# Fitting a minibinder to a Fido domain

A binder at this site on a Fido domain-containing protein from Pseudomonadota faced a mixed chemical surface. Leucines and a methionine lay among glutamines, arginines and aspartates, so covering the greasy patches risked cutting polar groups off from water.

Target sequence: MINDELPIGATPLTPDDANGLIPKHIATRGQLDQFESRNIQQGLLWAMKTKRTPSDILNIDFCLKLHKQMFNKSWSWAGQFRKYEVNIGNIPPEIVAVQLKNLCDDAKAWIEFSSYPLDEIAIRLHHRMVYIHPFPNGNGRHSRIMADLLLKALGQPLFTWGNKANLTLQSQSRVDYLAALRLADKGDLSALLDYART

Starting minibinder, 87 residues: DPYDFDSIDFEKYAGVEEVINKMIVKMVKAKNEIADANGGGVSAEEAEALIRDAEADAAAAQAGGVDIDPKQFAKFMRLFLNFMRFQ

The predicted pose of the binder on its target:
Amino acid sequence: MINDELPIGATPLTPDDANGLIPKHIATRGQLDQFESRNIQQGLLWAMKTKRTPSDILNIDFCLKLHKQMFNKSWSWAGQFRKYEVNIGNIPPEIVAVQLKNLCDDAKAWIEFSSYPLDEIAIRLHHRMVYIHPFPNGNGRHSRIMADLLLKALGQPLFTWGNKANLTLQSQSRVDYLAALRLADKGDLSALLDYART
Amino acid sequence: DPYDFDSIDFEKYAGVEEVINKMIVKMVKAKNEIADANGGGVSAEEAEALIRDAEADAAAAQAGGVDIDPKQFAKFMRLFLNFMRFQ
Repeated sequence: MINDELPIGATPLTPDDANGLIPKHIATRGQLDQFESRNIQQGLLWAMKTKRTPSDILNIDFCLKLHKQMFNKSWSWAGQFRKYEVNIGNIPPEIVAVQLKNLCDDAKAWIEFSSYPLDEIAIRLHHRMVYIHPFPNGNGRHSRIMADLLLKALGQPLFTWGNKANLTLQSQSRVDYLAALRLADKGDLSALLDYART
Repeated sequence: DPYDFDSIDFEKYAGVEEVINKMIVKMVKAKNEIADANGGGVSAEEAEALIRDAEADAAAAQAGGVDIDPKQFAKFMRLFLNFMRFQ
């Protein structure tokens, strides 16, 4: 069991999900971050080395496969939808799959019919995936990678996710991101769009 | 341009993944030590120092025969940090 306190804004795991930790020698948040980072780096290379169309990305199977590649050595629930309720979005676990499918279908339609600028399509994908919260954990990192994979498939530059804002401390960068997500929950994507290109 | 992530040759890094894994773990450990000392978080200047250290590690690996370009690796590490900054 990890003894460290949760970061601000993090969703705590249920005991069942916490028991899914595969390496049993991990005692600290820092040790977990190191182990997860190896796994996530492998998932990122797996995802980025292959050329894909938007339809290759915008489907449930790919969403599950990416999460599995990112977390399969770290968590027994890698690539599996959560079984428990969360405070984010209030989406019951029973309808996560339908909500995610609808998002993927909507995004394909947005592309086909040019409903929004391409950056905005990627941000709408990211934000709605965060809102649905499909997995027990890793949803932020997973949905940011999903958005960047979609941009790559559309021939667009990847987002910088606030990294170019050198005047801001990392803690302030997290505050700005979370505030942008809360505005997006209310239908105002402008701060999140600005953040993603900053 | 350190933010031109589209120029990264991801297939090349799949061929040296184990070397990259060791550098990722080293960088994340250093990042966490800095964040603990600061009471949470890493400044922009500290993040750039971590990337410079990763670039130097890649240069040492290249000198040792690993097929890795230090400038391209620094760009890859910057991209990786983008995804890992928040849960």

All structures were predicted, and each mutation's effect was inferred from the modelled interface, not measured. Every step changed the running best, initially the starting design, and was compared with it.

## Helix 1 and the facing target helix

The first step, E17W in binder helix 1, ranked far worse. The glutamate had rested against target Q42 and L45, and tryptophan kept both while reaching Q41. Its bulky ring may have been a poor fit beside the polar glutamines, despite the wider contact.

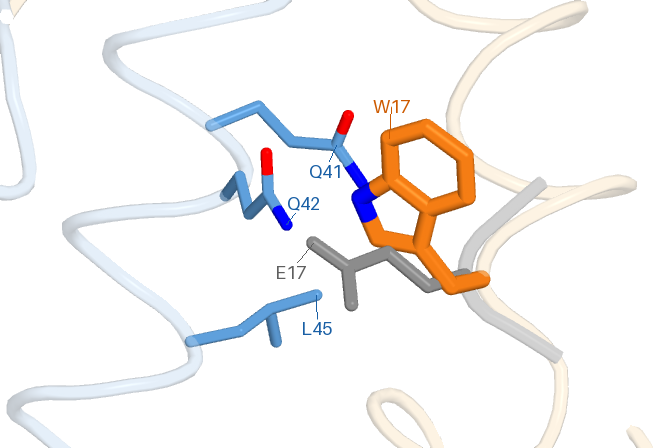
E17W beside target Q41, Q42 and L45, with the old side chain gray, the new one orange and target residues blue. Only one of the repeated predictions is pictured each time, with dashes for its possible hydrogen bonds; the text counts only contacts that most of the models share.

F10V, earlier in the same helix, ranked worse. Valine still met target L45, M48 and K49, but probably covered them less fully than the phenylalanine ring had. Binder E17 also lost touch with target L45.

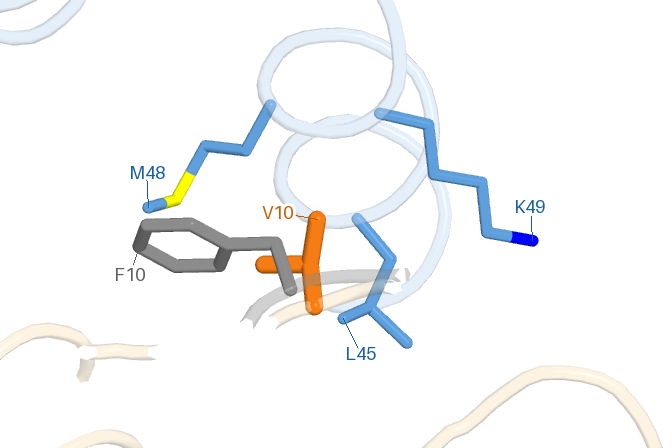
F10V with target L45, M48 and K49.

Toward the helix's other end, K29Q left the ranking about the same. Lysine had leaned on target Q34, which glutamine only grazed, suggesting that this contact mattered little. The starting design remained the running best.

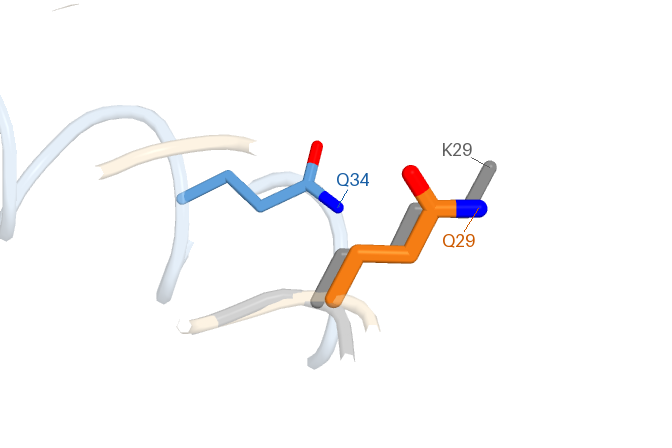
K29Q next to target Q34.

With E17F, the design ranked worse. Phenylalanine added target R38 and Q41 to the glutamate's partners, while binder Y13 came away from target L45 and binder I24 from target S37. The penalty was milder than with tryptophan, consistent with a smaller ring intruding less.

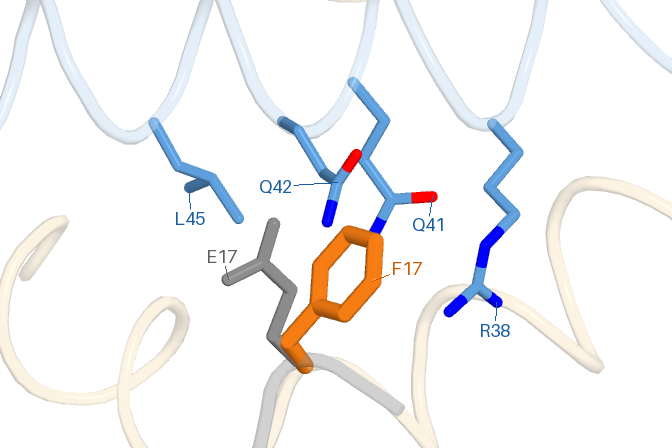
E17F among target R38, Q41, Q42 and L45.

E17Q ranked about level and was not kept. Glutamine held on to target Q42 but not L45, and binder N21 gained a hydrogen bond to target Q41. Together, these variants suggested that position 17 suited a slender polar side chain, with the negative charge optional.

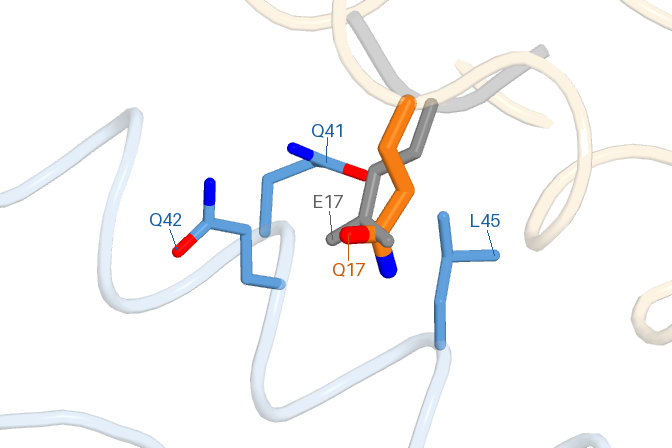
E17Q near target Q41, Q42 and L45.

## Helix 3 between the target's helices

F83Y, in binder helix 3, ranked better and became the running best. Phenylalanine had nestled against target L44, M48, R144, I145 and D148, with its backbone hydrogen-bonded to R144. Tyrosine retained all of this except the M48 contact and added a hydrogen bond to D148. The likely benefit was a hydroxyl partner for that carboxylate, with the ring still covering nonpolar surface. Elsewhere, binder Y3 lost its hydrogen bond to the backbone of target N163.

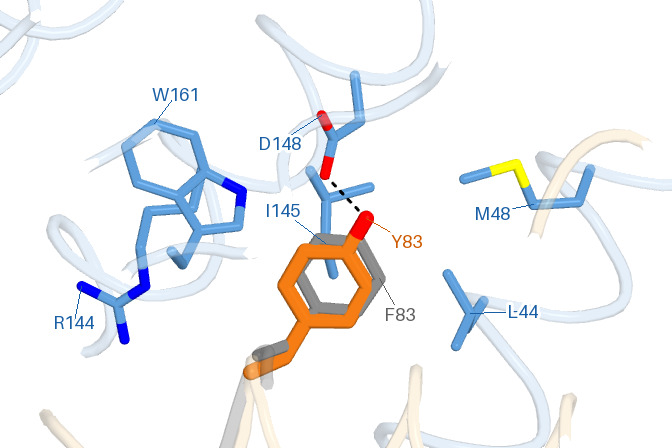
F83Y with target L44, M48, R144, I145, D148 and W161.

## Helix 1 and the loop beyond it

Made with Y83 in place, F10I ranked worse. In the running best, F10 touched target M48 and K49; isoleucine touched these and L45, but binder E17 lost L45 and binder F5 lost target T160. Like valine, isoleucine branches near the backbone and lacks a flat face, so hydrophobicity alone seemed insufficient here.

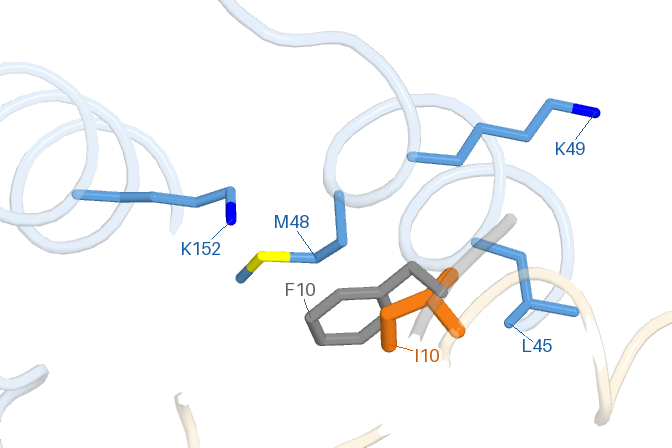
F10I alongside target L45, M48, K49 and K152.

S43T, in the loop after helix 1, made no real difference to the ranking and was set aside. Serine had only brushed target T168 and L169. Threonine, with its extra methyl group, settled against L169, and binder A44 reached target N166, without evident benefit.

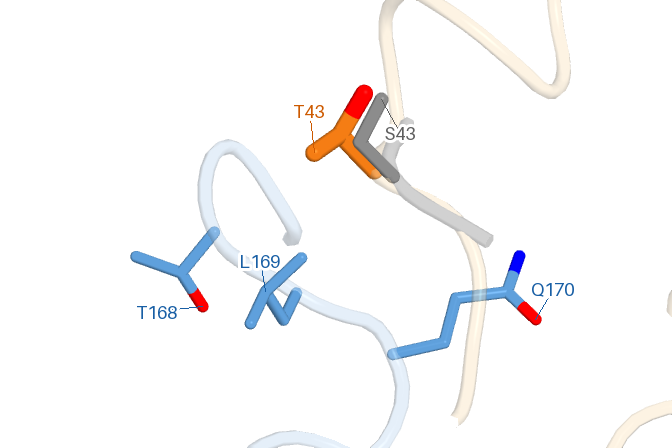
S43T by target T168, L169 and Q170.

The helix 1 mutation N21D ranked worse. Asparagine had lain against target R38, and aspartate added a salt bridge to it. Elsewhere, however, binder V42 and N82 lost hydrogen bonds to the backbones of target Q170 and T160, respectively, and binder F80 left target S37. The new charge pair may not have repaid those losses or the cost of stripping water from a carboxylate.

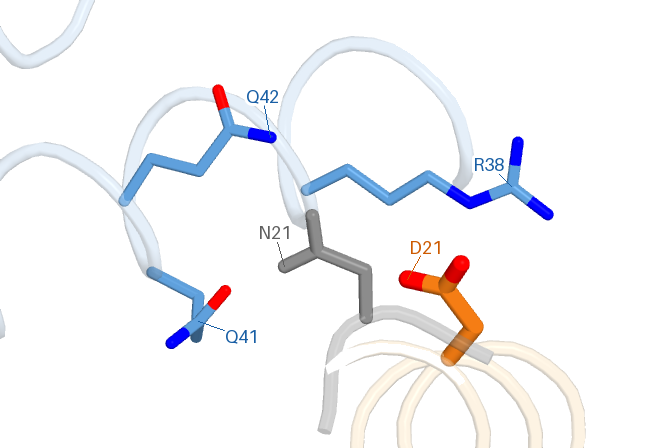
N21D with target R38, Q41 and Q42.

## The binder's C-terminal end

R85Y, at the end of helix 3, ranked about the same and was not carried forward. Arginine had hydrogen-bonded to target S173, Y195 and the backbone of W161. Tyrosine gave these up, stayed against target Q170 and bonded to it through its own backbone. Binder N82 also rearranged its contacts, which may have helped balance the exchange.

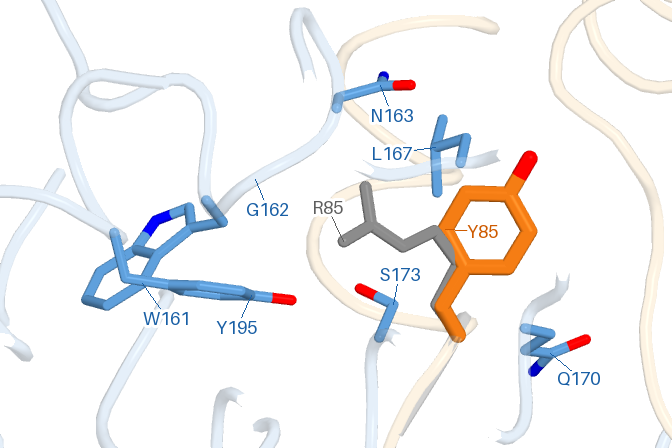
R85Y amid target W161, G162, N163, L167, Q170, S173 and Y195.

In the adjoining tail, F86Q also left the ranking essentially unchanged. Phenylalanine had sat among target R144, S173, R174, Y177 and Y195. Glutamine instead lay against target R141, hydrogen-bonding to D33 and, through its backbone, to R174. The tail apparently had a comparable polar arrangement available, but the running best kept F86.

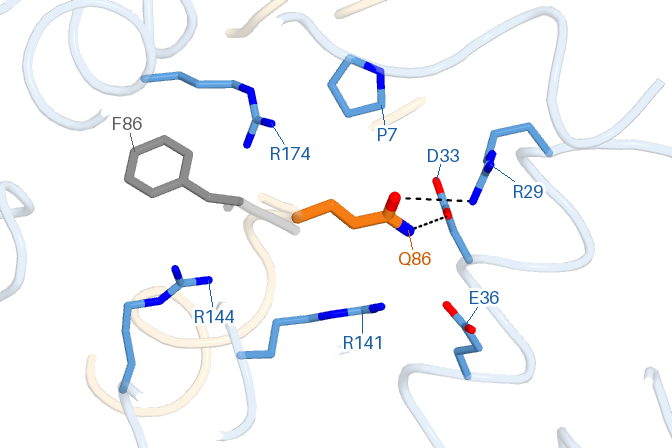
F86Q with target P7, R29, D33, E36, R141, R144 and R174.

F86W ranked on a par with the running best and did not replace it. Tryptophan stayed against target S173, R174 and Y177, preserved the backbone hydrogen bond to R144 and formed a hydrogen bond with Y195. There seemed to be room for a larger ring, though no reward for it.

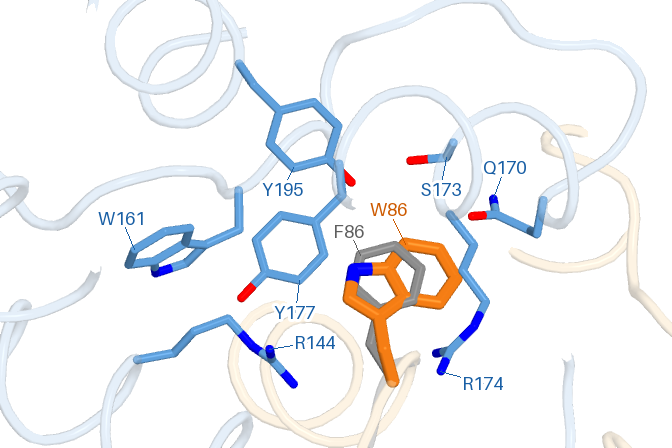
F86W among target R144, W161, Q170, S173, R174, Y177 and Y195.

## The ends of helix 1

Y13L ranked better, joining F83Y in the running best. Tyrosine had pressed against target L45, whereas leucine scarcely reached it, so the contacts did not explain the gain. Leucine's stronger preference for helices, or reduced crowding around L45, might have contributed.

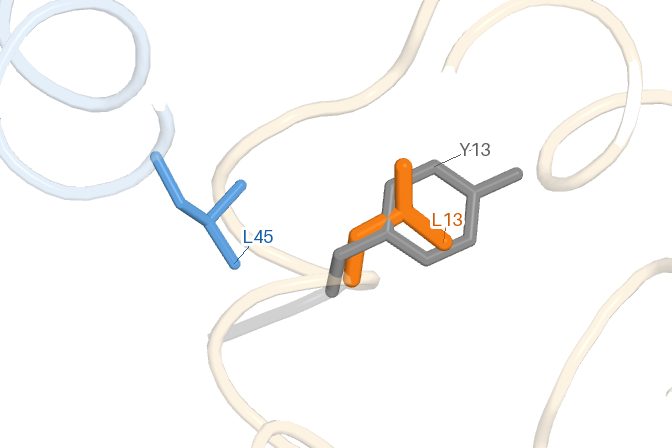
Y13L beside target L45.

The ranking held roughly steady with K31L, which was not retained. Lysine had skimmed target D33, while leucine met target L169 and binder V42 gained a backbone hydrogen bond there. Possibly offsetting this, binder F80 lost target L44, and binder N82 lost its bond to the backbone of target T160.

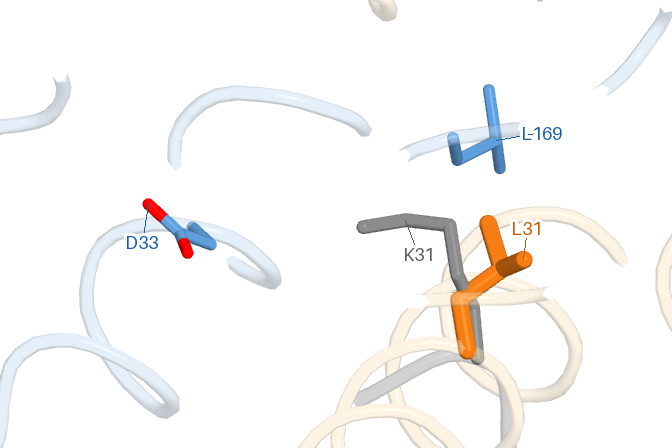
K31L with target D33 and L169.

F10N ranked worse. Where phenylalanine had covered target L45, M48 and K49, asparagine kept only L45 and hydrogen-bonded to Q41. The binder shifted on the target, its Y3 moving from target T160, N163 and K164 to K152 and L158. As with valine and isoleucine, losing the broad ring was the probable cause.

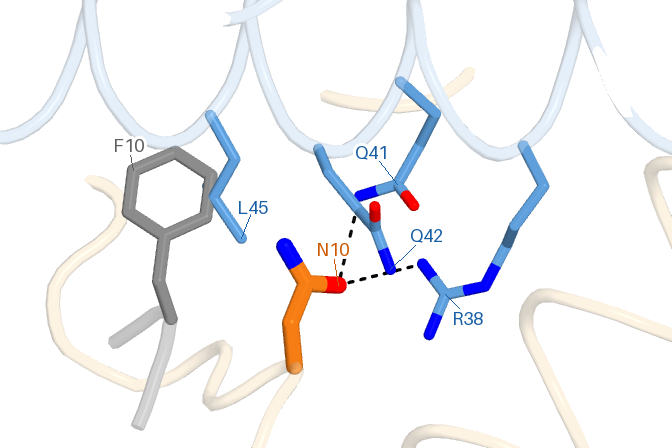
F10N near target R38, Q41, Q42 and L45, with the old binder laid onto the new pose.

## The whole interface

The best design overall carried F83Y and Y13L, and it ranked far better than the start.

Final sequence: DPYDFDSIDFEKLAGVEEVINKMIVKMVKAKNEIADANGGGVSAEEAEALIRDAEADAAAAQAGGVDIDPKQFAKFMRLFLNYMRFQ

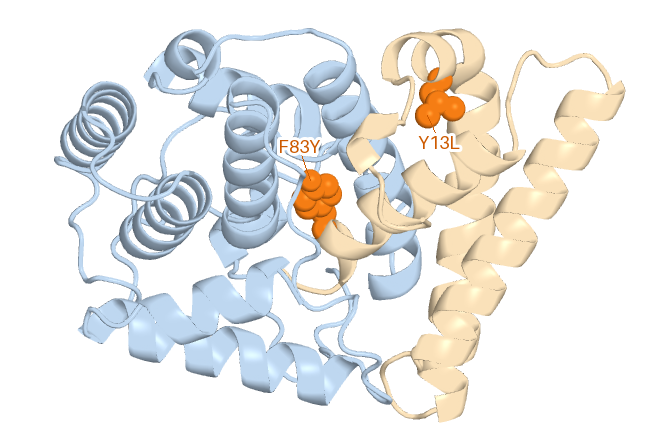
The final complex, with the target pale blue, the binder pale orange and side chains that differ from the start as orange spheres.

The predictions favored a binder that covered the target's nonpolar patches while giving nearby polar groups suitable partners. On binder helix 3, that meant tyrosine at 83, with its ring against target L44 and I145 and its hydroxyl available to D148. Binder F76, L79, F80 and M84 supplied the surrounding hydrophobic contacts, and N82 hydrogen-bonded to a target loop, although none of these was varied.

On binder helix 1, the predictions favored phenylalanine at 10, leucine over tyrosine at 13, glutamate or glutamine at 17, and asparagine over aspartate at 21. Binder positions 29, 31, 43, 85 and 86 tolerated the substitutions tried. The choices to avoid were aromatic bulk at 17, smaller non-aromatic side chains at 10, and aspartate at 21, even though several of them added contacts in the modelled complex.